User: How can a binder grip a surface that mixes greasy and polar side chains on its strands with a charged loop alongside? The target is a Streptomyces cell division protein, and the binder is a helical minibinder.

Target: MPRIPRAEHPPVATGPEVADQAQGLITGDTPLVRTVPVRLRYDPGTAPETVRFGFPDDVEWAFPRTLLETGLRTPARGGDIGVWPCGRVQTVVEFHTADGVQVVQFDTTTLTRFLRHTYAAGAPIPAH

Starting binder: MSKKEKIRRLVELGGEGFRELARAVRNGEVTLSEIADVLLEIYPSLDELEDFFEEALEEFPEDDPDRLIVLAIRLKTFFEFRRRQ

Computed backbone of the complex, before any changes:
Amino acid sequence: MPRIPRAEHPPVATGPEVADQAQGLITGDTPLVRTVPVRLRYDPGTAPETVRFGFPDDVEWAFPRTLLETGLRTPARGGDIGVWPCGRVQTVVEFHTADGVQVVQFDTTTLTRFLRHTYAAGAPIPAH
Amino acid sequence: MSKKEKIRRLVELGGEGFRELARAVRNGEVTLSEIADVLLEIYPSLDELEDFFEEALEEFPEDDPDRLIVLAIRLKTFFEFRRRQ
Repeated sequence: MPRIPRAEHPPVATGPEVADQAQGLITGDTPLVRTVPVRLRYDPGTAPETVRFGFPDDVEWAFPRTLLETGLRTPARGGDIGVWPCGRVQTVVEFHTADGVQVVQFDTTTLTRFLRHTYAAGAPIPAH
Repeated sequence: MSKKEKIRRLVELGGEGFRELARAVRNGEVTLSEIADVLLEIYPSLDELEDFFEEALEEFPEDDPDRLIVLAIRLKTFFEFRRRQ
């Protein structure tokens, strides 16, 4: 069985995965309100058009980066995800589930900084 | 005095009134929806709501446990504002 020699220079240098942190404000019926840590992820090598929001307990939502970008300026909906500006400095992301709509609020500047990082990381690296 | 009238008086007091509203919410005496309904009657525009909450939050620093309840009231109010458009 022939073995393929390992390439001296792998054909893909990883563009760095973006992994920012945010605090999400979540409200419920009872108890009423909490903040949760949310991981903001972007992998230009595998899913260059997709952003991922990771919540505690291994819950993750993936959706188009363009939806997030549009929703920072004006209400936008794509599939089960809604994004809209909430006043001047906050942004809401809605997650539509079978049980209803879960609403999470973020500082807008945290989301715009994340998007800027994703564009900086998204430059392709030639594969060979 | 009705619950709605009591909420309205507390909202009109600003940050001091929000201390009592936060206590009432925490104790289950009033809901976020009930407060949001009153705020939307008083302040029908986003700019007025934002100015109101900026002023109210000045009395709730980052380490104040009541701040989260005020932020939740704000979020519910903006969510209801958008839904009614």

Advisor: It has to cover the nonpolar groups while compensating any polar ones that lose their water. Here binder helix 5 lies across the strands, and helix 4 meets the loop carrying target R88. Every structure and binding outcome discussed is computed, not measured.

User: The starting binder is the current lead. Its E54, on helix 4, forms a salt bridge with target R88. On helix 5, A72 touches target V33, and R82 meets target W84 and E94. Is E54->P/A72->V/R82->K predicted to outperform it?

Advisor: No, it is predicted to underperform badly, with no reliable bound arrangement. Proline removes a charge and may disrupt the helix, though any of the three mutations could contribute.

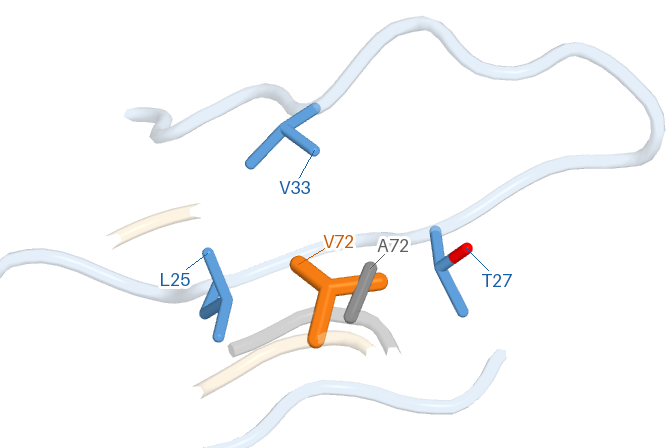
A72->V near target L25, T27 and V33, with the old side chain gray, the new one orange and target residues blue. These views use one predicted model apiece and draw its polar contacts as dashes; the description keeps to bonds found in a majority of the models.

User: Statement: A72->R alone, replacing the alanine against target V33, would impair predicted recognition. True?

Advisor: True, predicted recognition is severely impaired, and no convincing complex emerges. Arginine is probably too large for a spot where the helix lies close to the strands.

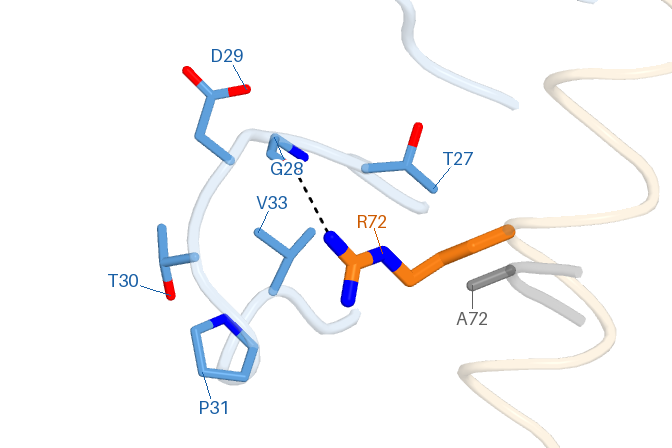
A72->R beside target T27, D29, P31 and V33.

User: E50, on binder helix 4, rests against target R88. Is the E50->R variant expected to be a better binder than the current lead?

Advisor: No, it is predicted to be far poorer, with no dependable placement. A positive charge beside target R88 probably repels it.

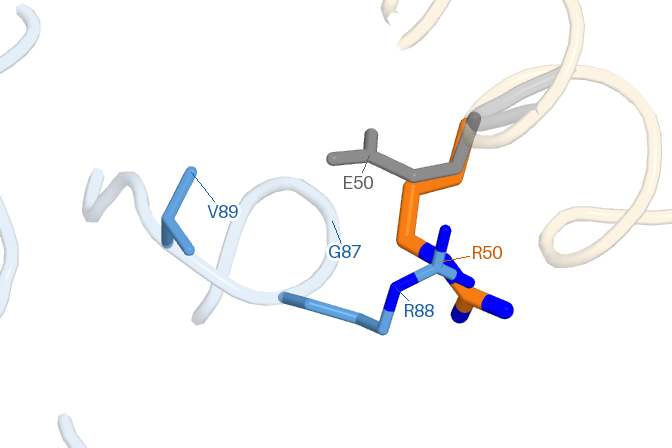
E50->R overlaid on the earlier pose, with target G87, R88 and V89.

User: Binder E54 pairs with target R88. On helix 5, R74 hydrogen-bonds to the backbone of target C86 and touches Q90, while L75 contacts target L25, T27 and Q105. With E54->Y/R74->Y/L75->Q, would predicted binding remain the same?

Advisor: No, predicted binding drops sharply, and the binder's position becomes uncertain. Losing a salt bridge and making a nonpolar contact polar are both plausible costs.

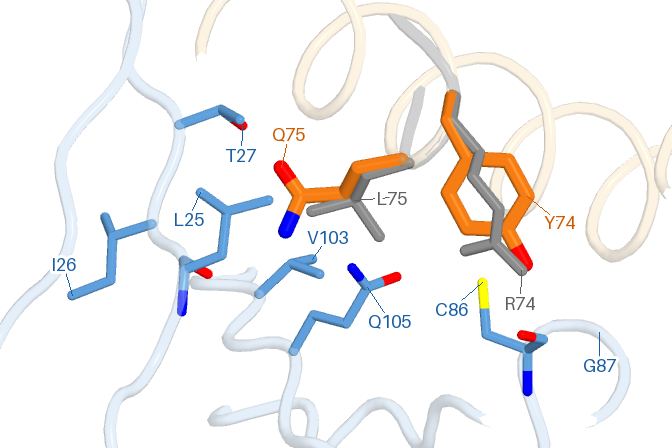
R74->Y/L75->Q overlaid on the earlier pose, near target L25, T27, C86 and Q105.

User: Does R26->N/E54->D/L75->F tend to improve or spoil modelled binding? Binder R26, on helix 2, has no lasting target contact, while E54 and L75 have the partners just described.

Advisor: It tends to spoil modelled binding. D54 keeps the bridge to target R88, and F75 reaches target T27, V92, V103 and Q105. New contacts form with target L25 and L32, but binder A72 leaves target V33. The larger ring may shift the helix, though the contacts do not clearly explain the loss.

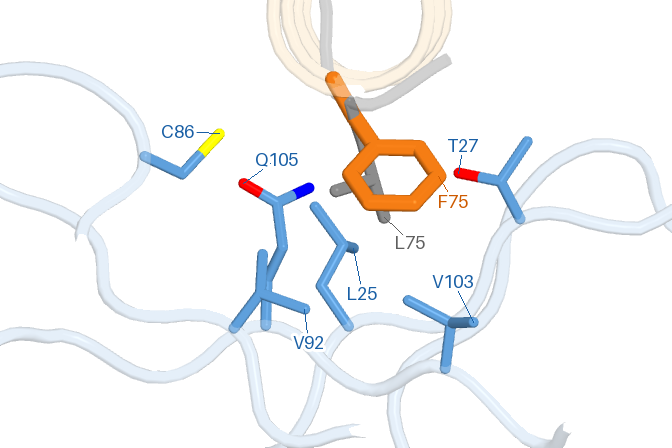
L75->F among target T27, V92, V103 and Q105.

User: On binder helix 5, L68 covers target L25 and V33, L75 meets target L25, T27 and Q105, and F79 lies against target W84. Is L68->Y/L75->Y/F79->V predicted to outperform the current lead?

Advisor: No, it falls far short in the prediction, without a trustworthy pose. The tyrosines may crowd the strands, and valine may be too short to cover target W84.

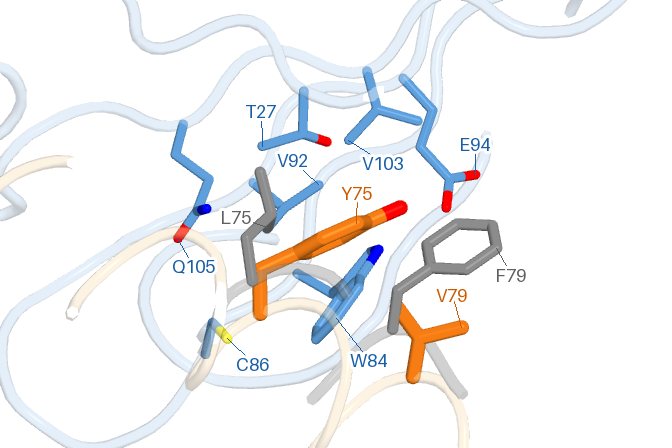
L75->Y/F79->V near target T27, W84, V103 and Q105.

User: D51, on binder helix 4, pairs with target R88. On helix 5, F78 covers target C86 and G87, and R82 meets target W84 and E94. Statement: D51->Y/F78->Q/R82->M would impair predicted recognition. True?

Advisor: True, predicted recognition suffers greatly, and no clear binding mode remains. Two salt bridges and an aromatic contact are removed together, so their separate costs are unknown.

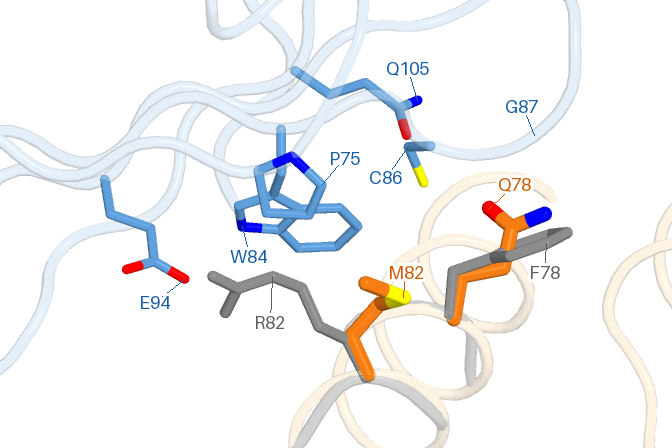
F78->Q/R82->M overlaid on the earlier pose, with target W84, C86, G87 and E94.

User: Binder A72 touches target V33, R74 meets target C86 and Q90, and E80, also on helix 5, has no regular partner. Is A72->T/R74->M/E80->Q expected to bind better?

Advisor: Yes, it is the better predicted binder and becomes the current lead. T72 touches target T27 and V33, and M74 lies against target C86 and Q90. Binder E54 gains packing with target R88 and V89, although L75 loses target L25 and Q105, and binder E62 approaches the like-charged target D107. Methionine's flexible, nonpolar chain may suit the cysteine, but its effect is not isolated.

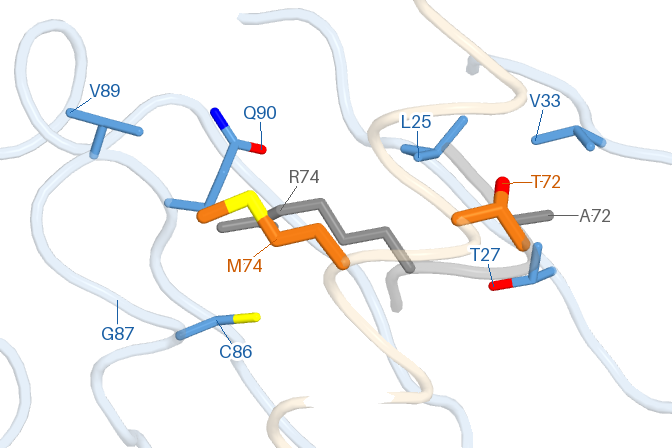
A72->T/R74->M with target T27, V33, C86 and Q90.

User: Now L57, on binder helix 4, grazes target V89, the loop residue E62 sits near target D107, and F78 covers target C86 and G87. With L57->F/E62->K/F78->I, would predicted binding stay the same?

Advisor: No, it is predicted to fall steeply, leaving no reliable pose. Any relief of charge repulsion seems outweighed, perhaps because branched isoleucine cannot lie over the glycine as a flat ring can.

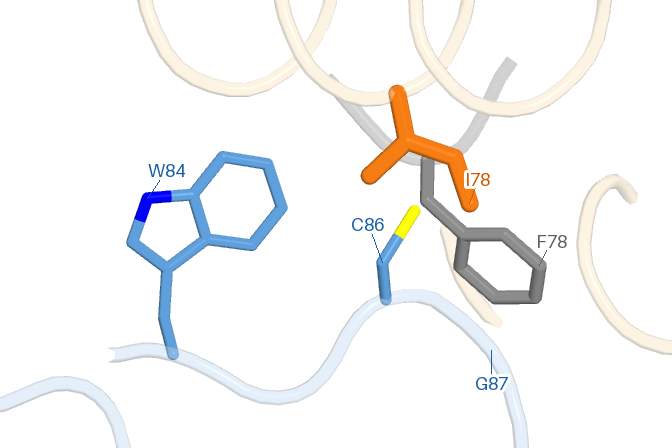
F78->I beside target W84, C86 and G87.

User: On binder helix 4, D47 only brushes target R88, while E50 forms a salt bridge with it and touches target G87. F78 still covers target C86 and G87. Does D47->H/E50->Q/F78->K improve or spoil modelled binding?

Advisor: It spoils modelled binding badly, and the complex is poorly defined. Removing two acids and replacing a ring with lysine probably suits this positive loop poorly.

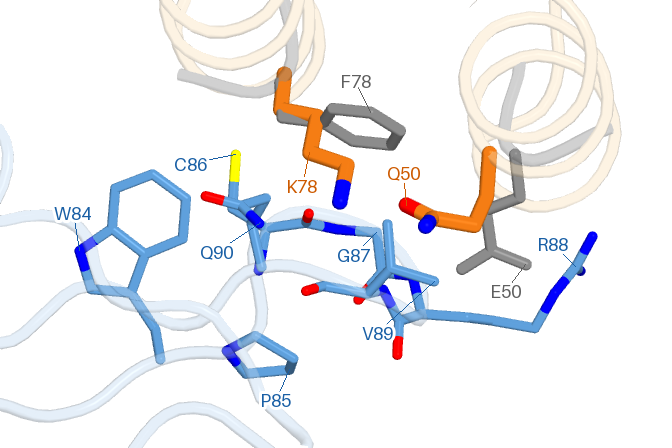
E50->Q/F78->K overlaid on the earlier pose, near target C86, G87 and R88.

User: On binder helix 5, L68 touches target L25, while I73 and R83 make no persistent target contact. Is L68->D/I73->M/R83->K predicted to outperform the current lead?

Advisor: Yes, it does so in the prediction, and all three mutations carry forward. D68 sits against target L25 and V33 and hydrogen-bonds to target T35. That hydroxyl partner may explain why an acid can replace leucine, though the other mutations could help indirectly.

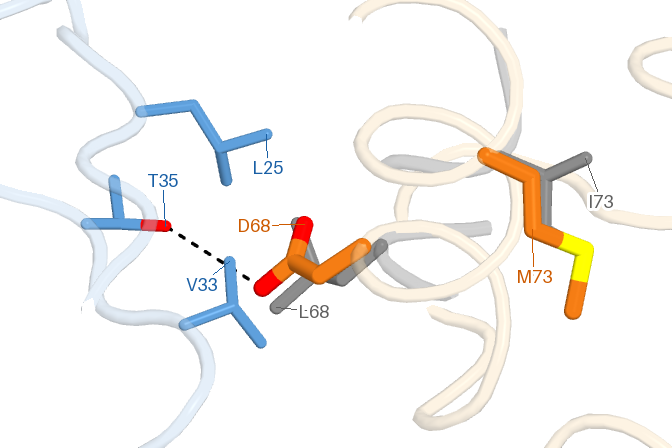
L68->D/I73->M with target L25, V33 and T35.

User: Binder F79 rests on target W84. Statement: F79->W would impair predicted recognition. True?

Advisor: True, predicted recognition is impaired. W79 keeps target W84 and also reaches target E94 and V103, so the contacts alone do not explain it. The bigger ring may touch more while fitting less comfortably.

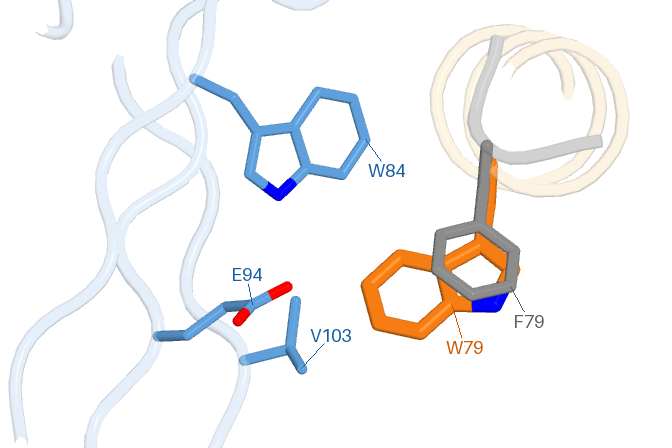
F79->W against target W84, E94 and V103.

User: Binder E54 lies along target R88 and V89, forming a salt bridge with the arginine. Is the E54->V variant expected to be a better binder?

Advisor: No, it is predicted to be much poorer. V54 only grazes target R88. This single mutation suggests that glutamate's charge and reach matter, although valine's weak helix preference could add to the loss.

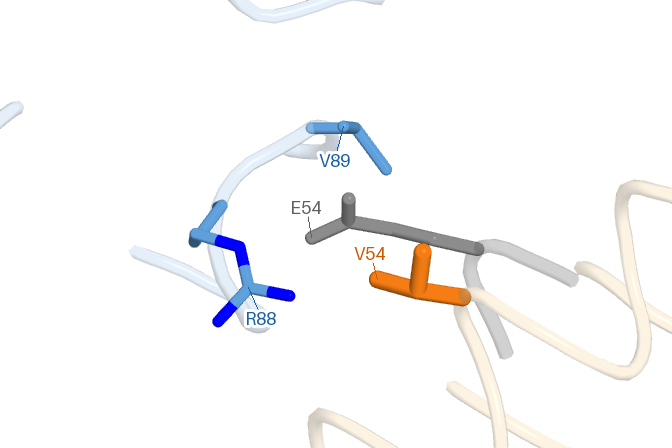
E54->V beside target R88 and V89.

User: Binder D68 contacts target L25, V33 and T35, T72 touches target T27 and V33, and R82 now rests on target P75 and W84. If D68->R/T72->L/R82->K were the only difference, would predicted binding hold steady?

Advisor: No, predicted binding decreases greatly. R68 merely skims its neighbours and loses the hydrogen bond. L72 contacts target L25, T27 and V33, and K82 keeps both partners. Elsewhere, binder L75 gains target T27, but E54 loses target V89 and M74 loses target C86. The added bulk may tilt the binder out of place.

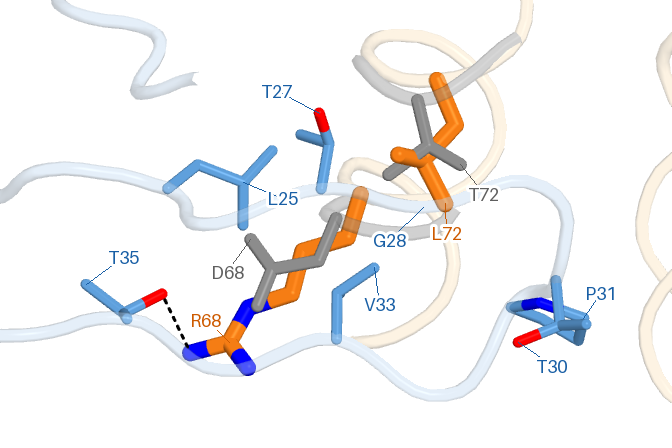
D68->R/T72->L near target L25, T27, V33 and T35.

User: Binder E50 pairs with target R88, V70 on helix 5 has no stable target contact, and F79 meets target W84. Does E50->R/V70->I/F79->K tend to improve or spoil computed binding?

Advisor: It spoils computed binding severely, with no credible docking. E50->R was already damaging alone, and losing the ring against target W84 may compound that.

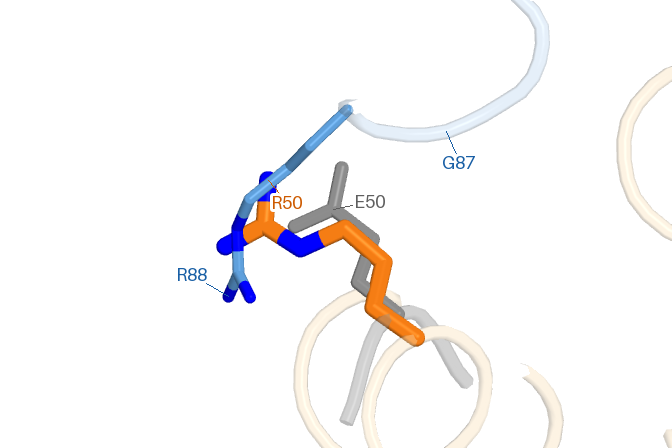
E50->R overlaid on the earlier pose, beside target G87 and R88.

User: Binder T72 touches target T27 and V33. Is T72->A, restoring the starting residue, predicted to outperform the current lead?

Advisor: Yes, it is predicted to bind better and becomes the current lead. A72 keeps target T27, and binder I69 gains target V33. A smaller side chain probably lets the helix settle closer. The earlier gain that included threonine may therefore have come from its companion mutations.

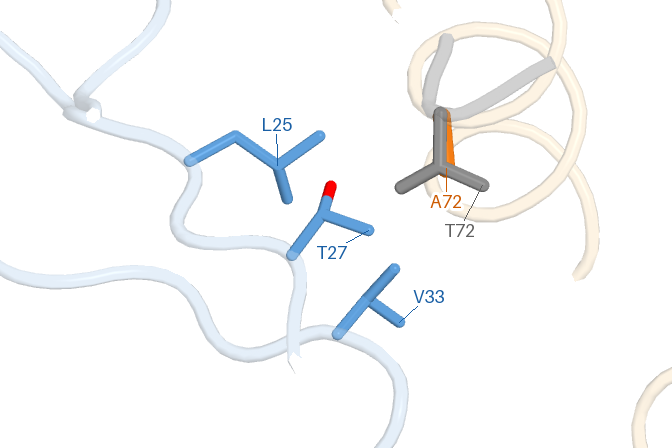
T72->A with target L25, T27 and V33.

User: Binder E50 lies against target G87 and R88, with a salt bridge to the latter. Statement: E50->Q would impair predicted recognition. True?

Advisor: Not true; predicted recognition stays about level, and the current lead keeps E50. Q50 retains both contacts and hydrogen-bonds to target R88, so a neutral acceptor of similar shape appears sufficient.

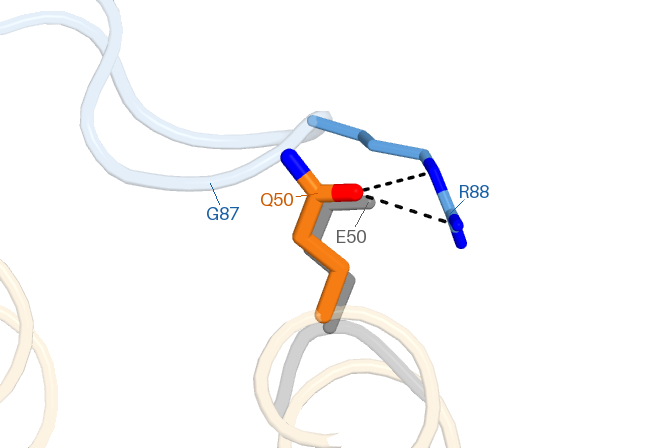
E50->Q beside target G87 and R88.

User: With that same glutamate still paired to target R88, is E50->R expected to give a better binder than the current lead?

Advisor: No, it is again predicted to be far poorer, with no settled pose. Since glutamine is tolerated, the likely problem is arginine's positive charge or bulk, more than the missing acid.

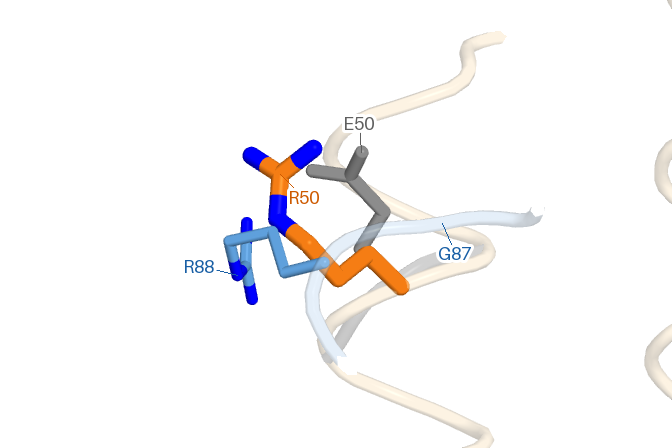
E50->R overlaid on the earlier pose, with target G87 and R88.

User: Which design is best overall?

Advisor: The lead obtained with T72->A, which is predicted to bind far better than the start and has a confidently modelled interface. Its net mutations are L68->D/I73->M/R74->M/E80->Q/R83->K.

Final binder: MSKKEKIRRLVELGGEGFRELARAVRNGEVTLSEIADVLLEIYPSLDELEDFFEEALEEFPEDDPDRDIVLAMMLKTFFQFRKRQ

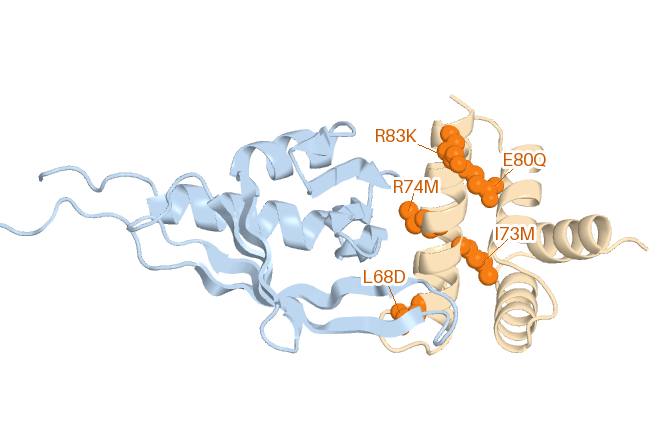
The whole final complex, with the target pale blue, the binder pale orange and side chains that differ from the start as orange spheres.

User: What does this target want from a binder?

Advisor: The predictions favor an acidic cluster around target R88, supplied by binder E50, D51 and E54. Position 50 also accepts glutamine, while arginine there and valine at 54 are strongly disfavored.

Along helix 5, they favor a small alanine at 72 within a mostly nonpolar face. Binder I69 covers target L32 and V33, L71 meets target L25 and Q90, M74 meets target C86 and Q90, and L75 meets target W84 and V103. Binder F78 lies over target C86 and G87, while F79 and R82 contact target W84. Aspartate fits at 68, though its hydrogen bond to target T35 is not evident in the final model.

The predictions argue against bulk at 72 and tryptophan at 79. Every variant replacing L75 or F78 also fares worse, but always with other mutations present, so the case for those two side chains is less certain.